User: The target is a DJ-1/PfpI domain-containing protein from Agaricineae.

Target: MVNPTWTFGVLLLPAFQLLDMAGTVDYLQVHTRDFLSILPPLNISVNPAVLDSAPIINWHYISNDFNPVNATSGPPMIPTTTFDQAPALDYLMVPGPDPHAVLPEATIKFIQKVVKDPKFKGLLTVCTGSMAIAQSGVLDGHRVASNKVALKAAALSGTINHNVTWVGDRRWVVDGKIWSSGGVTSGIDLAAAFLEKMLGNGKIGKETRALAQNMTEYKPNPDKPDPFRNILKGIELN

Starting minibinder: SRPREYSVKVADAIERLLTRVERDGADDNDLIGLHWALGSPEQIRAAFADSGDYALIATIDDHLARTRALLALY

Predicted starting complex, target first:
Amino acid sequence: MVNPTWTFGVLLLPAFQLLDMAGTVDYLQVHTRDFLSILPPLNISVNPAVLDSAPIINWHYISNDFNPVNATSGPPMIPTTTFDQAPALDYLMVPGPDPHAVLPEATIKFIQKVVKDPKFKGLLTVCTGSMAIAQSGVLDGHRVASNKVALKAAALSGTINHNVTWVGDRRWVVDGKIWSSGGVTSGIDLAAAFLEKMLGNGKIGKETRALAQNMTEYKPNPDKPDPFRNILKGIELN
Amino acid sequence: SRPREYSVKVADAIERLLTRVERDGADDNDLIGLHWALGSPEQIRAAFADSGDYALIATIDDHLARTRALLALY
Repeated sequence: MVNPTWTFGVLLLPAFQLLDMAGTVDYLQVHTRDFLSILPPLNISVNPAVLDSAPIINWHYISNDFNPVNATSGPPMIPTTTFDQAPALDYLMVPGPDPHAVLPEATIKFIQKVVKDPKFKGLLTVCTGSMAIAQSGVLDGHRVASNKVALKAAALSGTINHNVTWVGDRRWVVDGKIWSSGGVTSGIDLAAAFLEKMLGNGKIGKETRALAQNMTEYKPNPDKPDPFRNILKGIELN
Repeated sequence: SRPREYSVKVADAIERLLTRVERDGADDNDLIGLHWALGSPEQIRAAFADSGDYALIATIDDHLARTRALLALY
């Protein structure tokens, strides 16, 4: 058996929500061969078939330059690469930034370049990440979730992007290559849904996901019904 | 440019909100929209500070002043 290898980018936008990034990245990471391989030396049993099929993730944290990027909390994060130096990506995830951000031209061109690459497999947005990414045009015509409080306020100010079909009653949405979640902790649920698709529902795939859930003491929430859907009750999004 | 096109669309939307609220008054939903409209000027100013686009900056500053004036009434 050959472990799948994913080249996974994280777009570091100014003032990104720390847990949008950390929660999603960490949940993906605990399913990897690198992480699961530390368990047997600690006398925690792991089925060899789980290890032999676990994904390998090559992480790249990406900004326009190598200057540190501030999150909503914690220390500044130093990018591991830049728009110019980044390898071709299989996946890009976008933690939610300052909800009023105006994306620079270089950032928009990077997003467009990544999404247009025929080898690119999926865009994952968390919270306000989809509102930011929408500025690039890559979400036009798609069904997309976002942070519901921010989406409500943007809709009520009239500043919502009308080329996107905003989905207000789900914790996460998959539309083709676009994987989008609602606020903050919904990003972890999105990662869980991604892993279900990628690892599958065969015996080994289920065992990998069950082990990761037990180790993190996390039970994934479904996309619906969303207990926070009423934030947007009576609000026209589209 | 895309950043400018986005910023102009935001400004146009804010102008429509302000014009309607100045005419008709604000309900609770309008107050949520007005509070959101306070956030954009700082980001647009940062994006266009050295661009020479004085008309855009003047528009955004006008919107901020009008938004604050409306919010002070409620």

Advisor: All structures and binding changes here are predictions, not measurements.

User: What's the binding verdict on P3A+V10L+W36Y? Binder P3 touches target P104, E105 and I108, and V10 grazes target T159. W36 sits among target P99, H100, M131, A150, A153, A154 and S157, hydrogen-bonding to T159.

Advisor: Unfavorable: much weaker predicted binding. A3 touches only target E105, and L10 rests on target T159. Y36 bonds to target P99's backbone but loses M131, A150 and T159. It may underfill the pocket, though this trial doesn't isolate it.

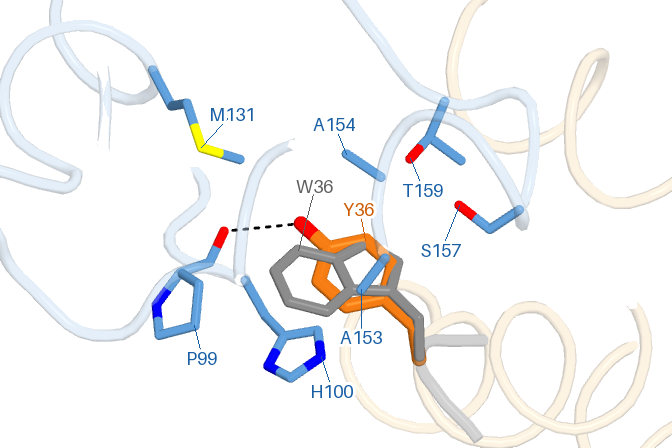
W36Y (old side chain gray, new orange), with target residues including P99, H100 and T159 in blue. In every panel, a dashed line is a polar contact in that particular model; the text follows the consensus of the predictions, so the two can differ.

User: True or false: with P3Q+G33A+D50N, the binder no longer binds as well as the starting design. P3 lies against target P104, E105 and I108, G33 skims target A153, L156 and S157, and D50 has no steady partner.

Advisor: False; it is predicted to bind better and becomes the running best. Q3 hydrogen-bonds to target L103's backbone and, through its own backbone, to target E105. A33 settles against target L156 and S157, while N50 stays unengaged. The added bonds and snugger fit could both contribute.

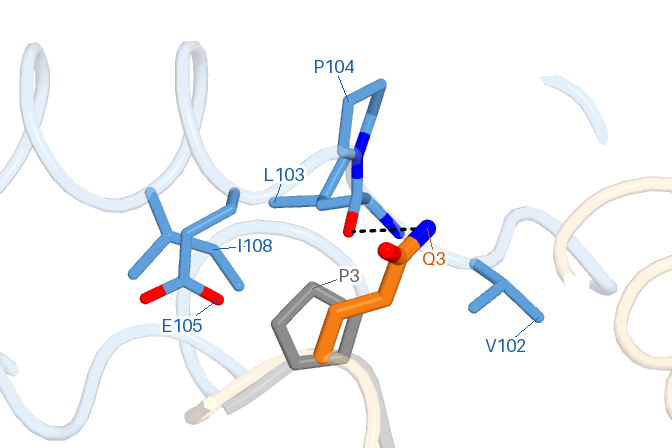
P3Q beside target L103, P104 and E105.

User: Does L17D make the binder stick better? L17, in the first helix, leans on target S157.

Advisor: No, it makes predicted binding far worse. D17 only brushes target L156 and S157, and binder W36 loses target M131. A charge probably suits this partly sheltered spot poorly.

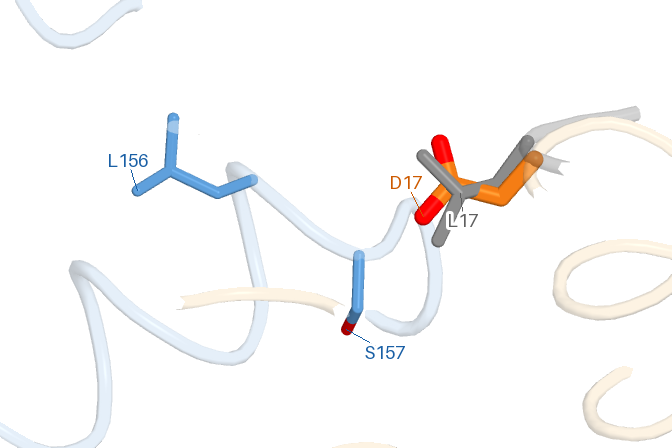
L17D near target L156 and S157.

User: Is W36L+S40Q+I44M likely to be harmful? In the second helix, W36 fills its pocket, S40's backbone bonds to target H100, and I44 grazes target V102.

Advisor: Yes, it is predicted to be very harmful, with no reliable bound arrangement. Losing the broad tryptophan ring is a plausible cause, but the other mutations may contribute.

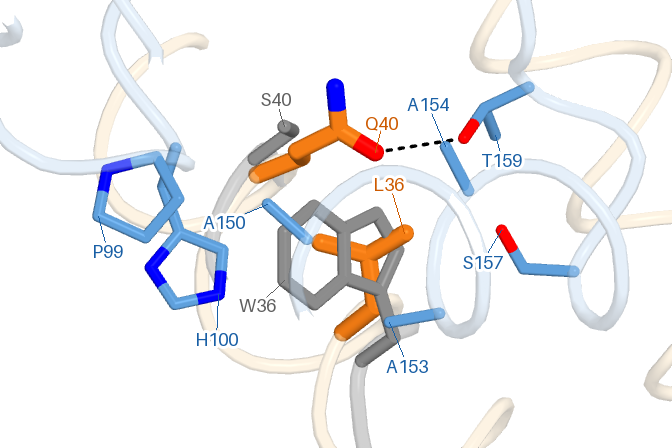
W36L+S40Q with target P99, H100, A153 and T159.

User: If the binder carried A13M, would binding get stronger? A13 sits against the target loop at G158 and T159.

Advisor: No, it is expected to weaken sharply. M13 touches the same residues, so the contacts don't explain it; methionine may be too bulky here.

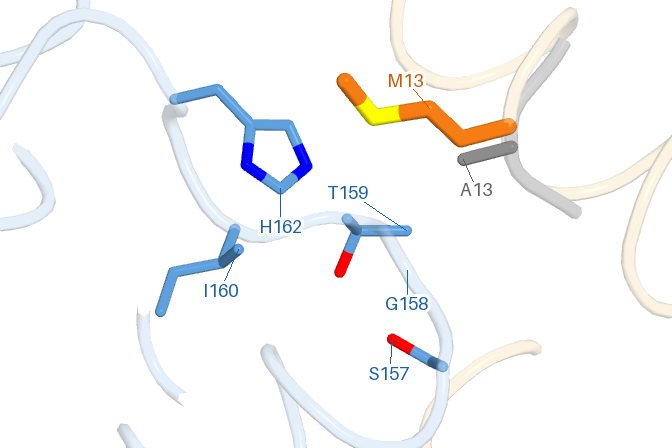
A13M beside target S157, G158 and T159.

User: What's the verdict on R2F+W36K+Q43T? R2 touches target I108 and bonds with E105, Q135 and S136. W36 occupies the pocket, and Q43 bonds to target D98.

Advisor: Unfavorable: much weaker computed binding, and no trustworthy placement. Lysine would put a charge in a largely nonpolar pocket, while the other mutations could remove hydrogen bonds.

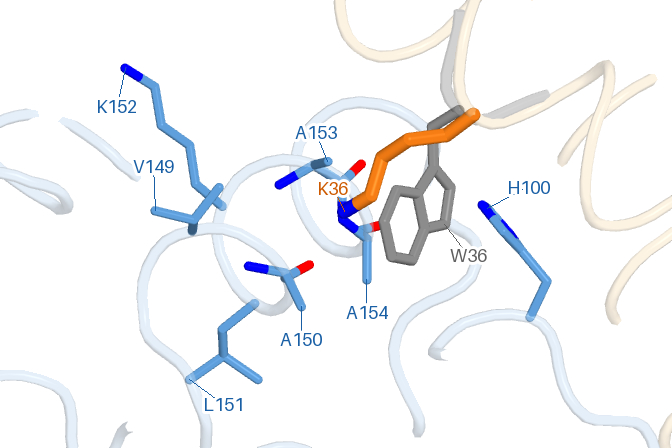
W36K, overlaid on the earlier design's pose, near target H100, A150 and A153.

User: True or false: with W36F alone in that pocket, the binder no longer binds as well as the running best.

Advisor: True, it is predicted to bind less well. F36 keeps target P99, H100, A153 and A154 but loses M131, A150 and the T159 bond. Binder Q43 also lets go of target D98 and V102. Tryptophan's larger ring and its NH both seem useful.

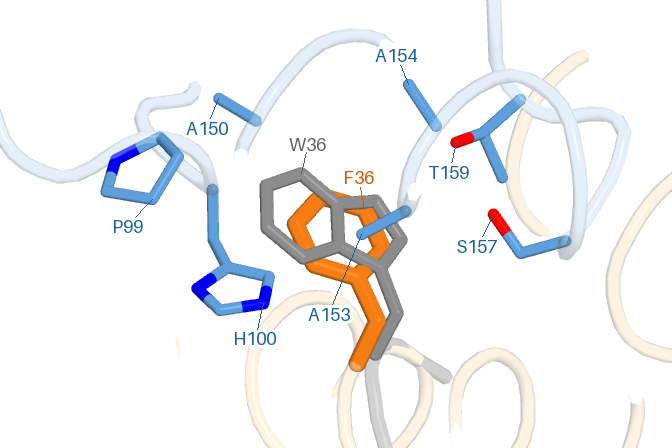
W36F among target P99, H100, A150 and T159.

User: Does G39D make the binder stick better? G39, in the second helix, just reaches target H100.

Advisor: No, modelled binding gets worse, although D39 makes fuller contact with target H100. Partly burying a carboxylate may cost more than that contact returns.

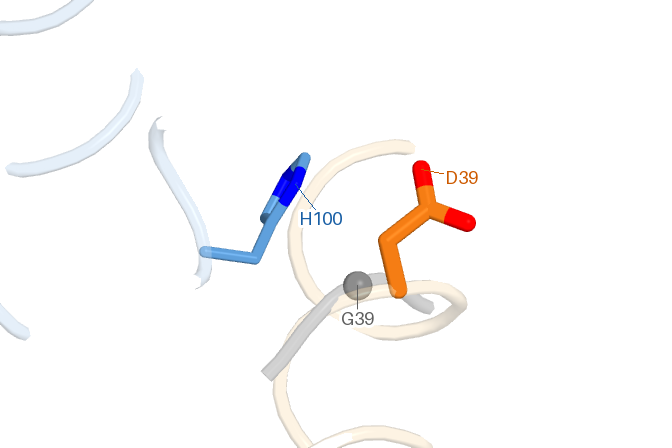
G39D beside target H100.

User: Is P41S likely to be harmful? P41, also in the second helix, has no lasting target contact.

Advisor: No, it is predicted to be beneficial and joins the running best. S41 stays off the interface too, but binder Q3 and A47 gain contact with target V102 as binder Q43 loses it, and binder V10 meets target T159. Removing proline may relax the helix and adjust how the binder sits.

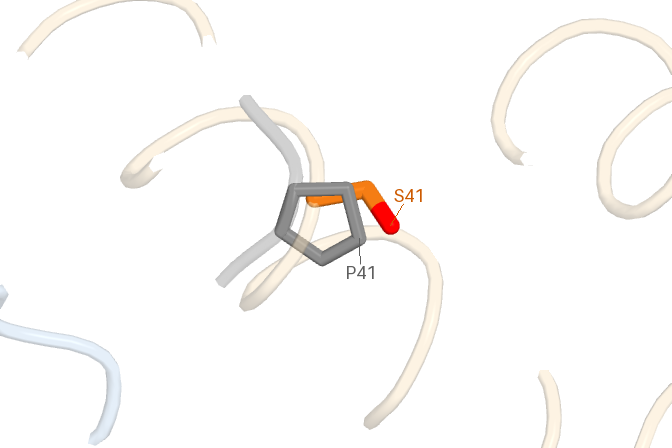
P41S, with no target residue close enough to draw.

User: If the binder carried S7A+V10N+I32S, would binding get stronger? S7 grazes target V102, V10 touches target T159, and I32 covers target A153 and L156.

Advisor: No, it is expected to weaken. A7 has no steady partner, N10 and binder I14 touch target T159, and S32 merely brushes target L156. Lost hydrophobic cover at binder position 32 is one plausible reason.

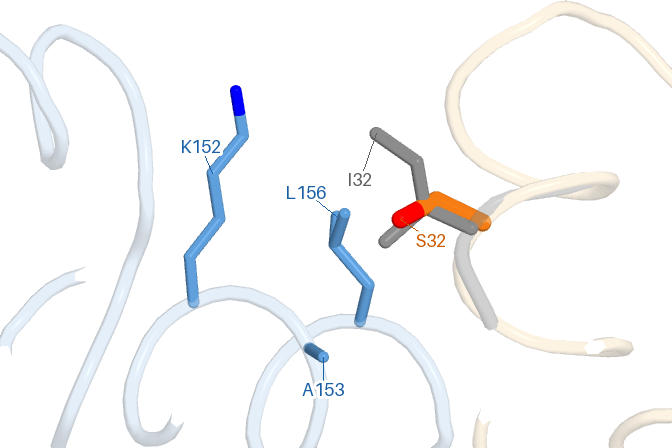
I32S near target K152, A153 and L156.

User: What's the verdict on R2Y+Q3Y+A13L? R2 and Q3 bond to the target backbone at S136 and L103, respectively, and A13 meets target G158 and T159.

Advisor: Unfavorable: far weaker predicted binding, with no dependable bound structure. The tyrosines may disrupt those bonds, and leucine may crowd the target loop, consistent with A13M.

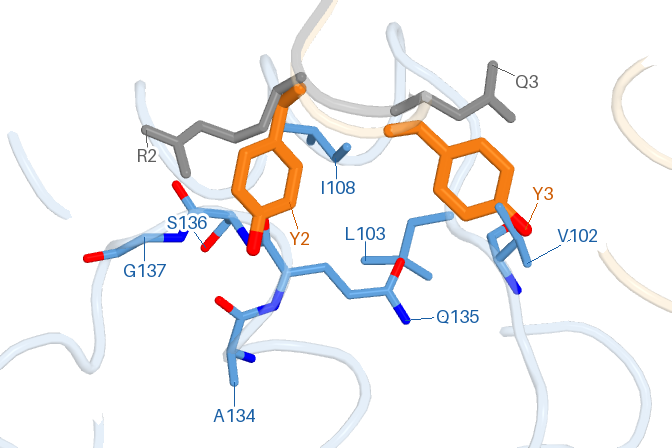
R2Y+Q3Y, overlaid on the earlier design's pose, near target L103, I108 and S136.

User: True or false: with N29I, the binder no longer binds as well as the running best. N29, in the second helix, rests on target L156.

Advisor: True, it is predicted to bind far less well, and its placement becomes uncertain. The contacts offer no explanation, though asparagine may support the start of the helix better than branched isoleucine does.

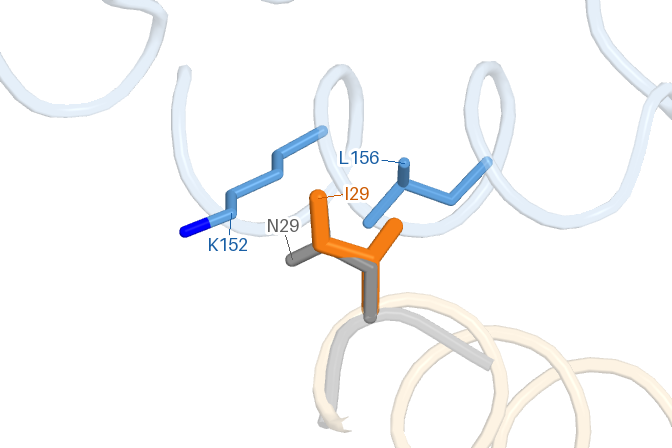
N29I, overlaid on the earlier design's pose, near target K152 and L156.

User: Does R2L+Y6I+I44M make the binder stick better? R2 engages target E105, I108 and S136, Y6 spans target V102 and Q135, and I44 skims target V102.

Advisor: No, computed binding gets worse. L2 loses target I108 and the S136 bond, I6 loses target V102, and M44 remains peripheral. The shorter side chains on the first helix probably lack the necessary reach.

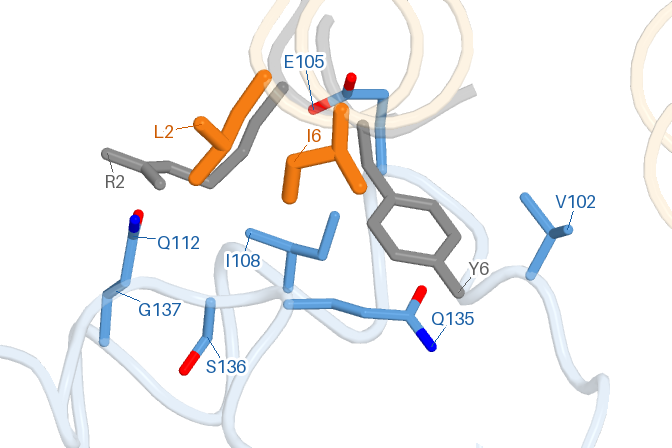
R2L+Y6I with target V102, I108, Q135 and S136.

User: Is L17G likely to be harmful? L17 still leans on target S157.

Advisor: Yes, it is predicted to be harmful. G17 makes no steady contact, and glycine may loosen the helix. Together with L17D, this suggests leucine's nonpolar bulk matters.

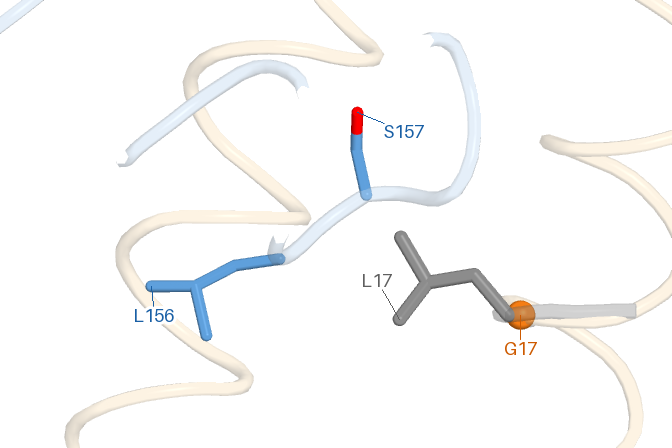
L17G near target L156 and S157.

User: If the binder carried I14T+A33I+I44L, would binding get stronger? I14 grazes target T159, A33 fits against target L156 and S157, and I44 skims target V102.

Advisor: No, it is expected to weaken greatly. L44 gains fuller contact with target V102, but T14 disengages and I33 loses target S157. Binder Q3, V10 and A13 lose target V102, T159 and G158, respectively. I33 may wedge the surfaces apart, though its effect isn't isolated.

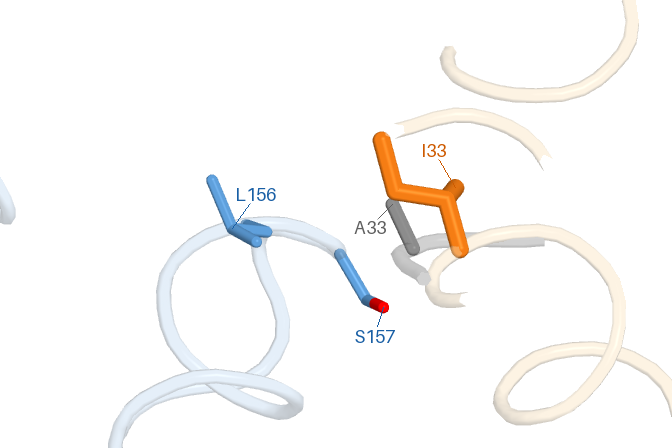
A33I beside target L156 and S157.

User: Which design is best overall, and what does this target want?

Advisor: The best predicted binder carries P3Q+G33A+P41S+D50N: SRQREYSVKVADAIERLLTRVERDGADDNDLIALHWALGSSEQIRAAFANSGDYALIATIDDHLARTRALLALY

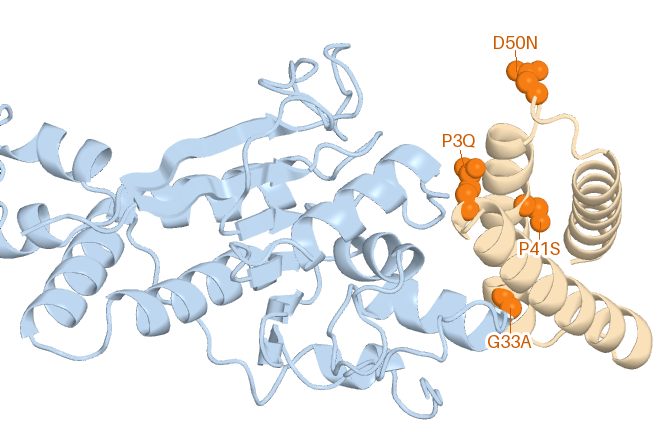
The final complex, target pale blue and binder pale orange, with side chains that differ from the start as orange spheres.

The predictions favor tryptophan at binder position 36, filling the pocket between the target's P99–H100 loop and A150–A154 helix and bonding to target T159. Around it, they favor hydrophobic L17, small A13 and polar N29 on the binder. Combined mutations also point, less certainly, to hydrophobic I32 and small A33.

Farther out, the best model has binder R2 and Q3 bonding to the target backbone, aromatic Y6 spanning target V102 and Q135, and Q43 bonding to target D98. Away from the interface, serine is favored over proline at binder position 41.

The predictions argue against replacing binder W36, adding bulk at 13 and probably 33, placing aspartate at 17 or 39, or using glycine at 17 or isoleucine at 29.